# Shaping a minibinder for a Leucobacter TetR/AcrR regulator

Our target was a TetR/AcrR family transcriptional regulator from Leucobacter.

Target sequence: MISEFGVEGLRVRRLAAAAGVSPPLVSYHYPDQATLIESVHRELVLDYFVYRESAANAASGPVEKLRACARAGLPPAVDPALVAPLFELHGLARRHSKHAEAMSGLWHSEHALYLGIIEAGVREGVFSLVRSASDVAGTLLALEDGLALHLVGDNNSMSGEWALGTLLHTAALELGCPELEHSSLLP

Starting minibinder: MSSESLRRIAHTYAAYKLIRKQGARRPLPPEIVEEAYRLADRAAEDPANEDAFFDFMERVARS

Structure prediction before any mutation:
């Protein structure tokens, strides 16, 4: 068995199976590490987005959906093991189209998620805009990325609680909705 | 990006998938979660450590 696949090929397939990624169609080639990482990147993106979308969908109403979406984008609510590699893999996008496609697709999906929540809140009269909903969604994502980068980079001056509070404060100002940064149940 | 960094991404993700799958059935002890990620890092640093990582993963999956 090892002689048919080589030690490197066996390692890559074993790791792909453990990570739950499909190996490439094998006719006469063993998967290589680059192909494995492309597949892992796509699965990371999917897992990260599905986690966020599920958290937002579980909440009732635009205010709580926005809070849930924001919380799910930042450690420690989201597992750092899911987020840290997304930042590392972003460095590959400049030179590798598959990695660029994965990151662009994630950005689009996250932007659409925020945008949908914001638009629903405007329709319901709980959010007020001073600029386009699309720009607000982009602002929140940009800030969130900067916060998440520091959280996974072990910045001792930044706590997850402060980061989430900062993101929600910005959203509250942008959307005219102070409720976004306050607990609805207890002080 | 180094080959070790790419290996670390793949091994850490494999550990994450197991932890998520098993954690959905019942909470995993924090020390098991920490050990999974530690062994993933060691496997990424040196391929000789991969068997220990996969053996641990299999034990967690069966528990």
């Amino acid at each position: 068995m090892i002689s048919e696949f080589g030690v490197e090929g066996l390692r890559v397939r074993r790791l792909a199976a453990a990570a739950g990624v499909s190996p490439p169609l094998v006719s006469y080639h063993y998967p290589d590490q680059a192909t494995l990482i492309e597949s892992v990147h796509r699965e990371l993106v999917l897992d990260y987005f599905v986690y966020r979308e599920s958290a937002a969908n579980a909440a009732s109403g635009p205010v709580e959906k926005l809070r849930a979406c924001a919380r799910a984008g930042l450690p420690p609510a989201v597992d750092p093991a899911l987020v840290a590699p997304l930042f590392e893999l972003h460095g590959l996008a400049r030179r590798h189209s598959k990695h660029a496609e994965a990151m662009s697709g994630l950005w689009h999906s996250e932007h659409a998620l925020y945008l949908g929540i914001i638009e629903a809140g405007v329709r319901e009269g709980v959010f007020s805009l001073v600029r386009s909903a699309s720009d607000v969604a982009g602002t929140l994502l940009a800030l969130e990325d900067g916060l998440a980068l520091h959280l996974v980079g072990d910045n001792n001056s930044m706590s997850g609680e402060w980061a989430l509070g900062t993101l929600l404060h910005t959203a509250a100002l942008e959307l005219g909705c102070p409720e976004l940064e306050h607990s609805s149940l207890l002080p | 990006m180094s080959s070790e960094s790419l290996r670390r991404i793949a091994h850490t993700y494999a550990a994450y998938k197991l932890i998520r799958k098993q954690g959905a059935r019942r909470p995993l002890p924090p020390e098991i979660v920490e050990e999974a990620y530690r062994l993933a890092d060691r496997a990424a640093e040196d391929p000789a450590n991969e068997d220990a990582f996969f053996d641990f993963m299999e034990r967690v999956a069966r528990s």

Every structure and binding effect here was computed, and none was measured.

## 1. Y13R

We began with Y13R, in the binder's first helix, and the calculation strongly disfavored it. Tyr13 had rested against the target's Ala19, Val40, Glu43, Leu44 and Asp47, hydrogen bonding to Asp47 and the Glu43 backbone. With arginine, no reliable bound arrangement emerged. You might think those acids would welcome a positive charge, but the site is also hydrophobic, and a flexible chain probably could not replace the ring.

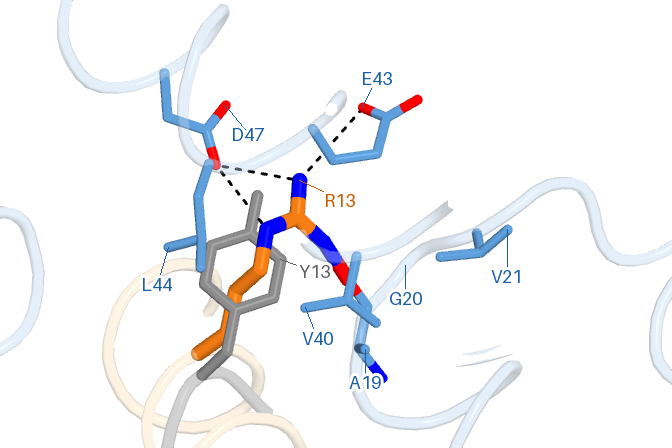
Y13R beside target residues including Val40, Glu43, Leu44 and Asp47, with the old side chain in gray, the new one in orange and the target's residues in blue. These views use one predicted model apiece and draw its polar contacts as dashes; the discussion ignores those that don't recur across predictions.

## 2. R20K

Further along that helix, R20K was expected to make little difference. Arg20 had formed a salt bridge with the target's Asp47, whereas lysine found no lasting partner. Binder Ile9 also lost touch with target Glu88, and binder Tyr13 stopped packing against Asp47. Apparently that bridge contributed little, so we kept the starting design.

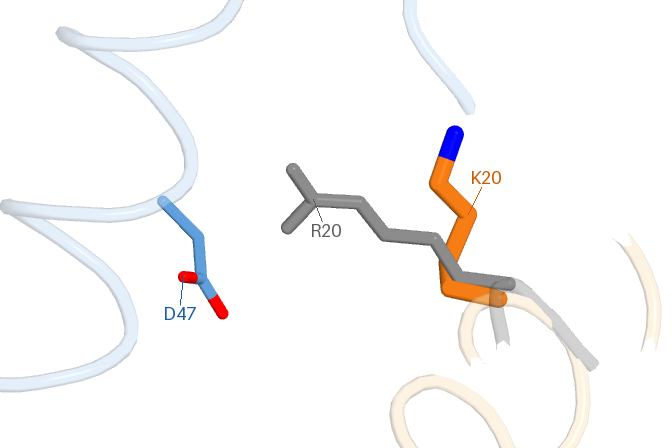
R20K and the target's Asp47.

## 3. F54V

In the binder's third helix, F54V was expected to hurt badly. Phe54 had lain across the target's Arg14, Leu15 and Ala18, and with valine the complex could not be modelled with confidence. Valine is hydrophobic too, but it is short and a poorer helix former, so it likely left this surface uncovered.

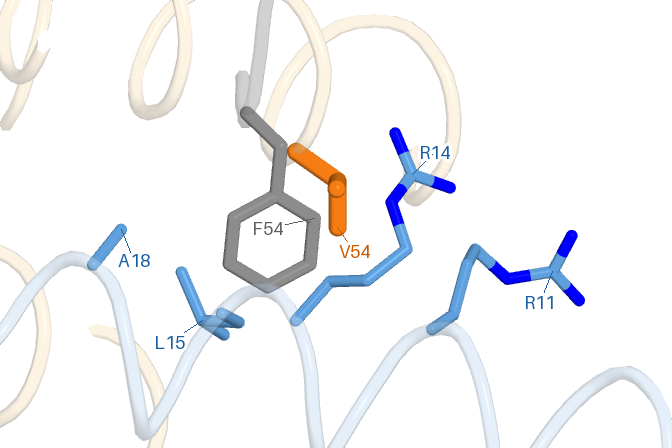
F54V with the target's Arg11, Arg14, Leu15 and Ala18.

## 4. K17R

The calculation was indifferent to K17R, in the first helix. Lys17 had touched the target's Ala19 and paired with its Asp47. Arginine did the same, adding a salt bridge to Glu43 and a hydrogen bond to the Ala19 backbone. Why no gain? Perhaps these polar bonds merely replaced bonds to water. Lysine stayed.

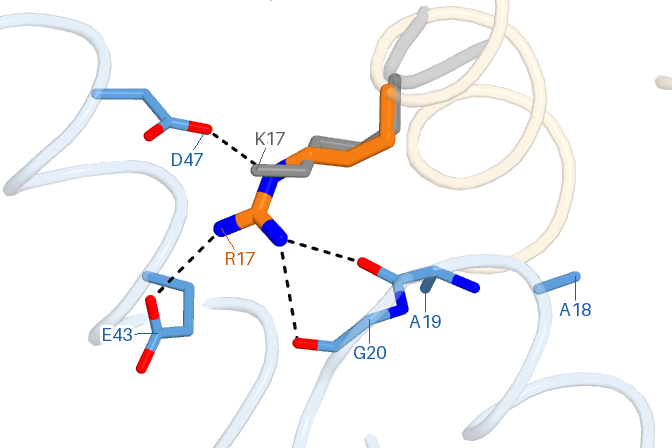
K17R near the target's Ala19, Glu43 and Asp47.

## 5. Y16L

Next door, Y16L also left predicted binding about level. Tyr16 had leaned on the target's Asp79 and Leu82, while leucine reached only Leu82. The hydrogen bond from binder Tyr13 to the target's Glu43 backbone went too, as did the bridge from binder Glu58 to target Arg14. Hydrophobic contact with Leu82 seemed sufficient here, but we had no reason to switch.

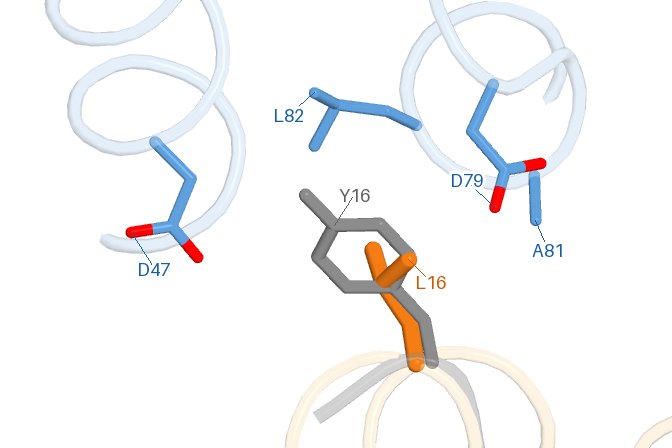
Y16L with the target's Asp47, Asp79, Ala81 and Leu82.

## 6. I9T

I9T, earlier in the first helix, was disfavored by the calculation. Ile9 had nestled against the target's Pro85, Glu88 and Leu89. Threonine kept Leu89 and hydrogen bonded to Glu88, but gave up Pro85, and binder Tyr13 no longer packed against target Asp47. The new bond probably could not repay the lost hydrophobic surface.

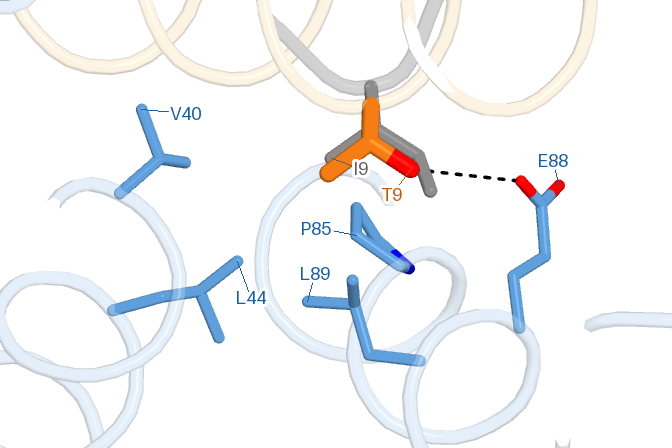
I9T among the target's Val40, Leu44, Pro85, Glu88 and Leu89.

## 7. A14T

With A14T, the expected harm was large. The binder's Ala14, in the first helix, had sat against the target's Ala18 and Ala19, and threonine yielded no trustworthy complex. Helices that meet through alanines come very close together, so there was presumably no room for a larger, more polar side chain.

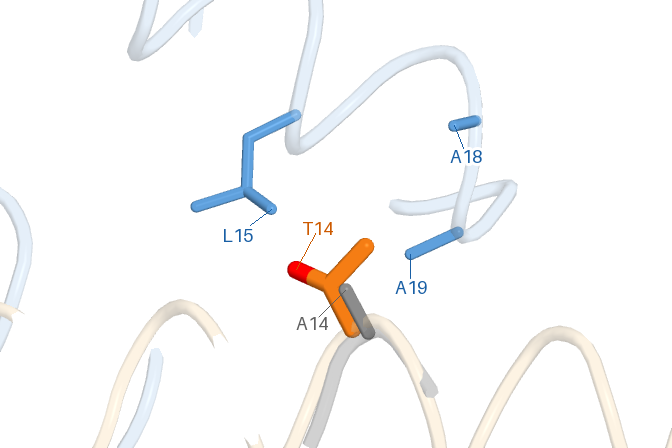
A14T facing the target's Leu15, Ala18 and Ala19.

## 8. F54Y

Back in the third helix, F54Y was favored by the calculation. Like phenylalanine, tyrosine covered the target's Arg14 and Ala18, but it exchanged packing against Leu15 for a hydrogen bond to that residue's backbone. Binder Lys17 let go of target Ala19 and Asp47, and binder Glu58 of target Arg14. Remembering valine, we can infer that this site valued a ring, with the hydroxyl adding an anchor. This became the best design so far, and we carried Tyr54 forward.

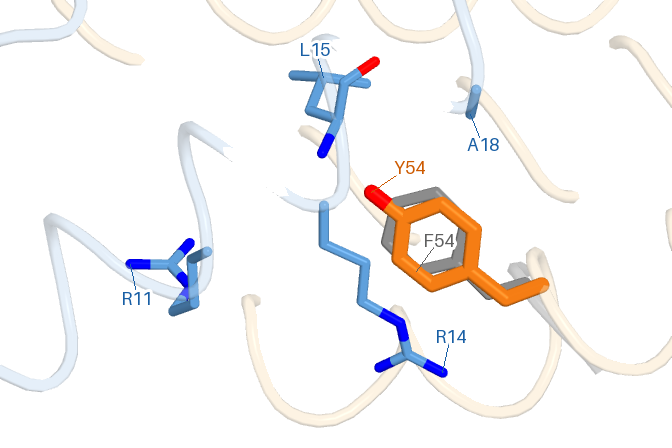
F54Y with the target's Arg11, Arg14, Leu15 and Ala18.

## 9. Y13H

On that background, Y13H was expected to hurt. Histidine preserved tyrosine's hydrogen bond to the target's Asp47 and its contacts with Glu43 and Leu44, but missed Val40. The binder shifted, gaining contacts with target Ala19 and Val21 and a bridge from its Lys17 to Asp47, while its Ser3, Ala10 and Ala14 lost target Gln33, Leu15 and Ala18, respectively. The smaller, more polar ring seemed to fill the site less well.

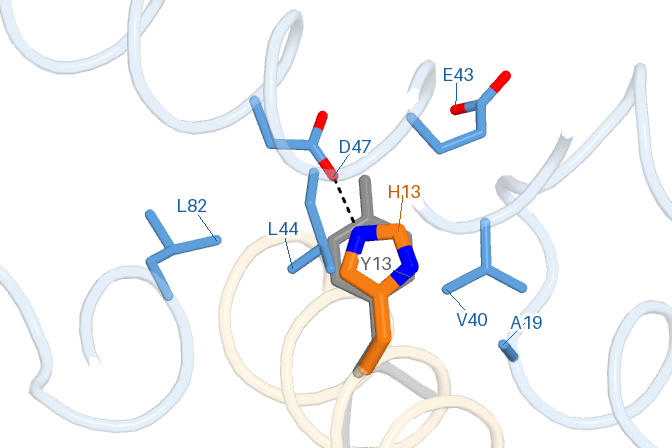
Y13H among target residues including Val40, Glu43, Leu44 and Asp47.

## 10. R7Y + A14D

Two first-helix changes came together in R7Y + A14D, which the calculation disfavored heavily. Arg7 had only grazed the target's Gln33, while Tyr7 met its Ser27 and Leu36 in a displaced complex. Asp14 lost alanine's contacts with target Ala18 and Ala19 and just brushed Phe5, and binder Ala10 and His11 left target Leu15. Given the threonine result, a charge at the tight position 14 is a plausible culprit, but this design cannot separate the two changes.

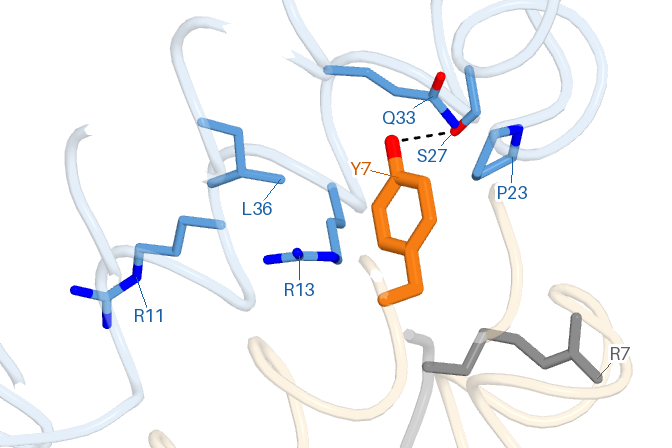
The R7Y change with target residues including Arg11, Ser27, Gln33 and Leu36.

## 11. Y37R

Y37R, in the binder's second helix, was expected to hurt considerably. Tyr37 had hydrogen bonded to the target's Asp79 and rested on its Ala81, whereas arginine held on to neither. Binder Tyr16 picked up Ala81 and binder Asp55 paired with target Arg14, but binder Tyr54 and Ser3 lost backbone hydrogen bonds with target Leu15 and Gln33. The rigid ring had probably positioned its hydroxyl in a way arginine could not imitate.

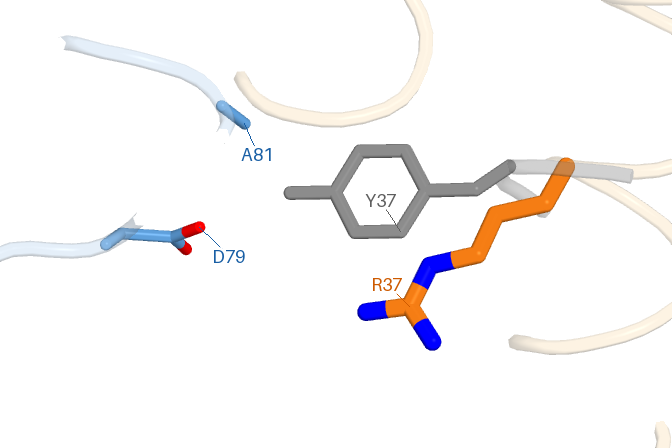
Y37R beside the target's Asp79 and Ala81.

## 12. D51E

The calculation came down hard against D51E, in the third helix. Asp51 had formed a salt bridge with the target's Arg14, while glutamate only skimmed its Arg11. The binder moved, finding target Val21, Leu25 and Ala81 but losing the bonds from its Ser3 to Gln33 and the contact from its Ala10 to Leu15. The charge was identical, so the extra carbon likely spoiled the geometry.

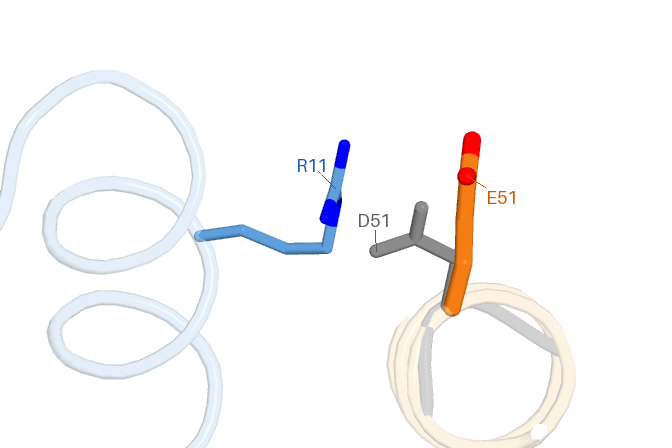
D51E and the target's Arg11, with the old binder superimposed on the new pose.

## 13. E50D + A61R

Also in the third helix, E50D + A61R was expected to help. Asp50 kept the salt bridge that Glu50 had made with the target's Arg11, and neither alanine nor arginine at position 61 made persistent contact. The contacts do not explain the gain, and neither change was tried alone. Both joined Tyr54 in the best design so far.

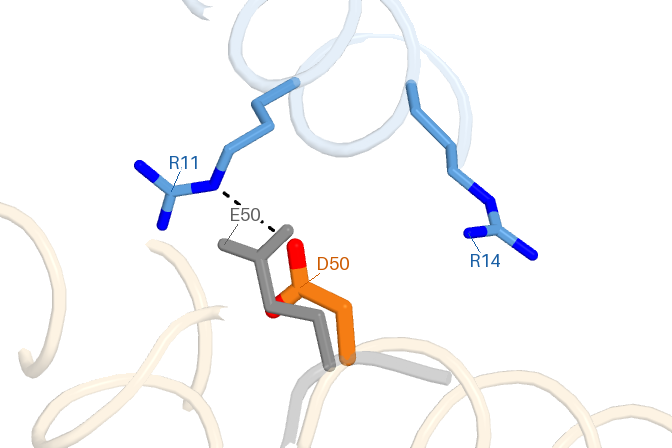
The E50D change with the target's Arg11 and Arg14.

## 14. R7P

In the first helix, R7P was disfavored by the calculation. Arg7 had sat close to another positive charge, the target's Arg11. Proline removed that pairing and touched target Gln33, and the binder's Ala43 backbone bonded to Arg11. However, binder Ser3 lost a hydrogen bond to Gln33, and binder Tyr54 left target Ala18. Proline lacks a backbone hydrogen to donate, so strain in the helix may have outweighed any electrostatic relief.

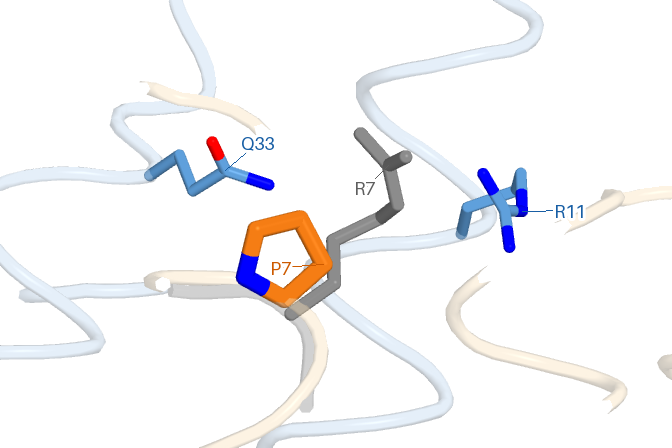
R7P near the target's Arg11 and Gln33.

## 15. Y13W

Y13W, too, was expected to hurt. Tryptophan kept tyrosine's packing partners and added the target's Ala19 and Leu82, but lost the hydrogen bond to Asp47. New bonds from binder Tyr16 to Asp47 and from binder Lys17 to the Ala19 backbone did not compensate. Since histidine had kept the Asp47 bond and also fared worse, the site apparently needed tyrosine's size and hydrogen bonding together.

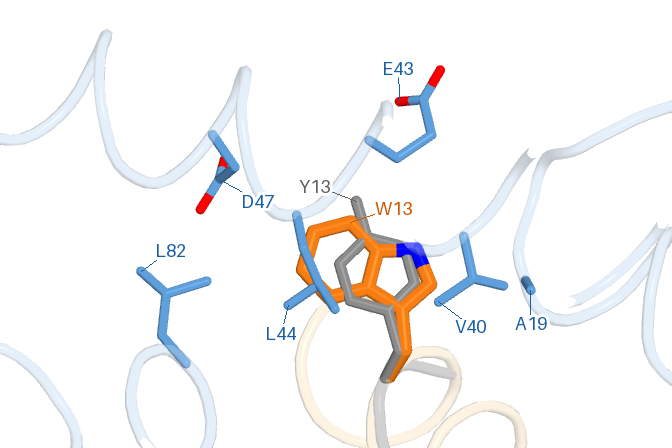
Y13W among the target's Ala19, Val40, Glu43, Leu44, Asp47 and Leu82.

## 16. R7W

The calculation favored R7W. Where Arg7 had faced a like charge, tryptophan spread across the target's Glu8, Arg11, Val12, Leu15 and Gln33. Binder Lys17 regained target Ala19, and the binder's Ala43 backbone bonded to Arg11. Proline had also removed the charge, so the benefit probably depended on covering this patch while keeping a regular helix. We kept Trp7.

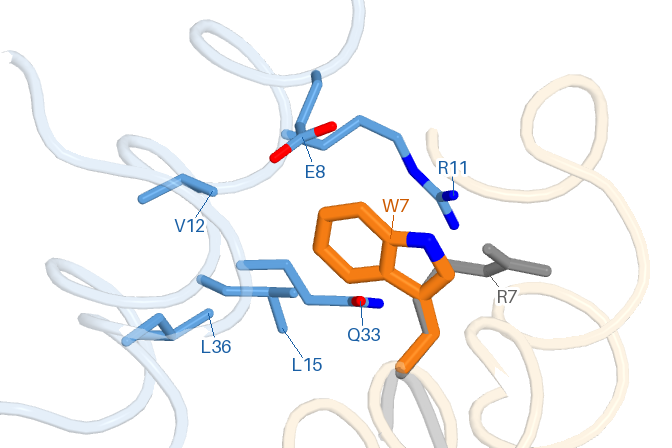
R7W with the target's Glu8, Arg11, Val12, Leu15, Gln33 and Leu36.

## What the target wanted

The best design overall carried R7W + E50D + F54Y + A61R. The calculation favored it greatly over the start, and its interface was confidently modelled.

Final minibinder: MSSESLWRIAHTYAAYKLIRKQGARRPLPPEIVEEAYRLADRAAEDPANDDAFYDFMERVRRS

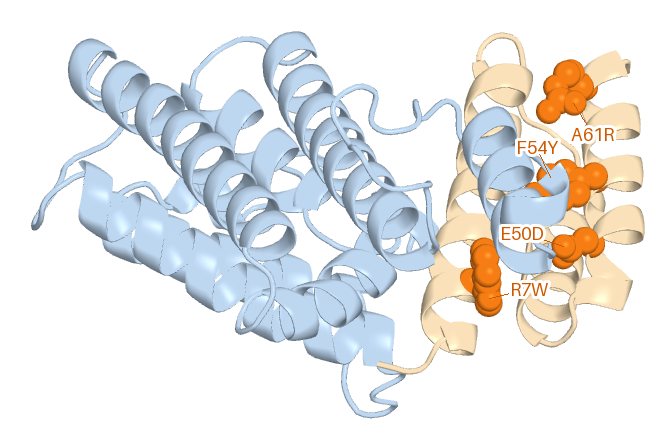
The final complex, with the target in pale blue, the binder in pale orange and the side chains that differ from the start as orange spheres.

So what should you take home? In the binder's first helix, the predictions favored tryptophan at 7 over the target's Val12 and Leu15, hydrophobic isoleucine at 9 against Pro85 and Leu89, tyrosine at 13 between Val40, Leu44 and Asp47, and a small alanine at 14 opposite Ala18 and Ala19.

In the other helices, they favored tyrosines that both packed and hydrogen bonded, at 37 toward the target's Asp79 and Ala81, and at 54 toward Arg14 and the Leu15 backbone. Acids met the target's arginines: position 51 needed the short aspartate for Arg14, while either acid at 50 reached Arg11. Positions 16, 17 and 20 tolerated the conservative changes tried.

The predictions argued against enlarging position 14, shrinking 9 or 54, lengthening 51, putting proline at 7, or trading Tyr13 or Tyr37 for arginine merely because an acid lay nearby. Even other rings fell short at 13, so in these models a side chain's fit seemed to matter more than how many neighbors it touched.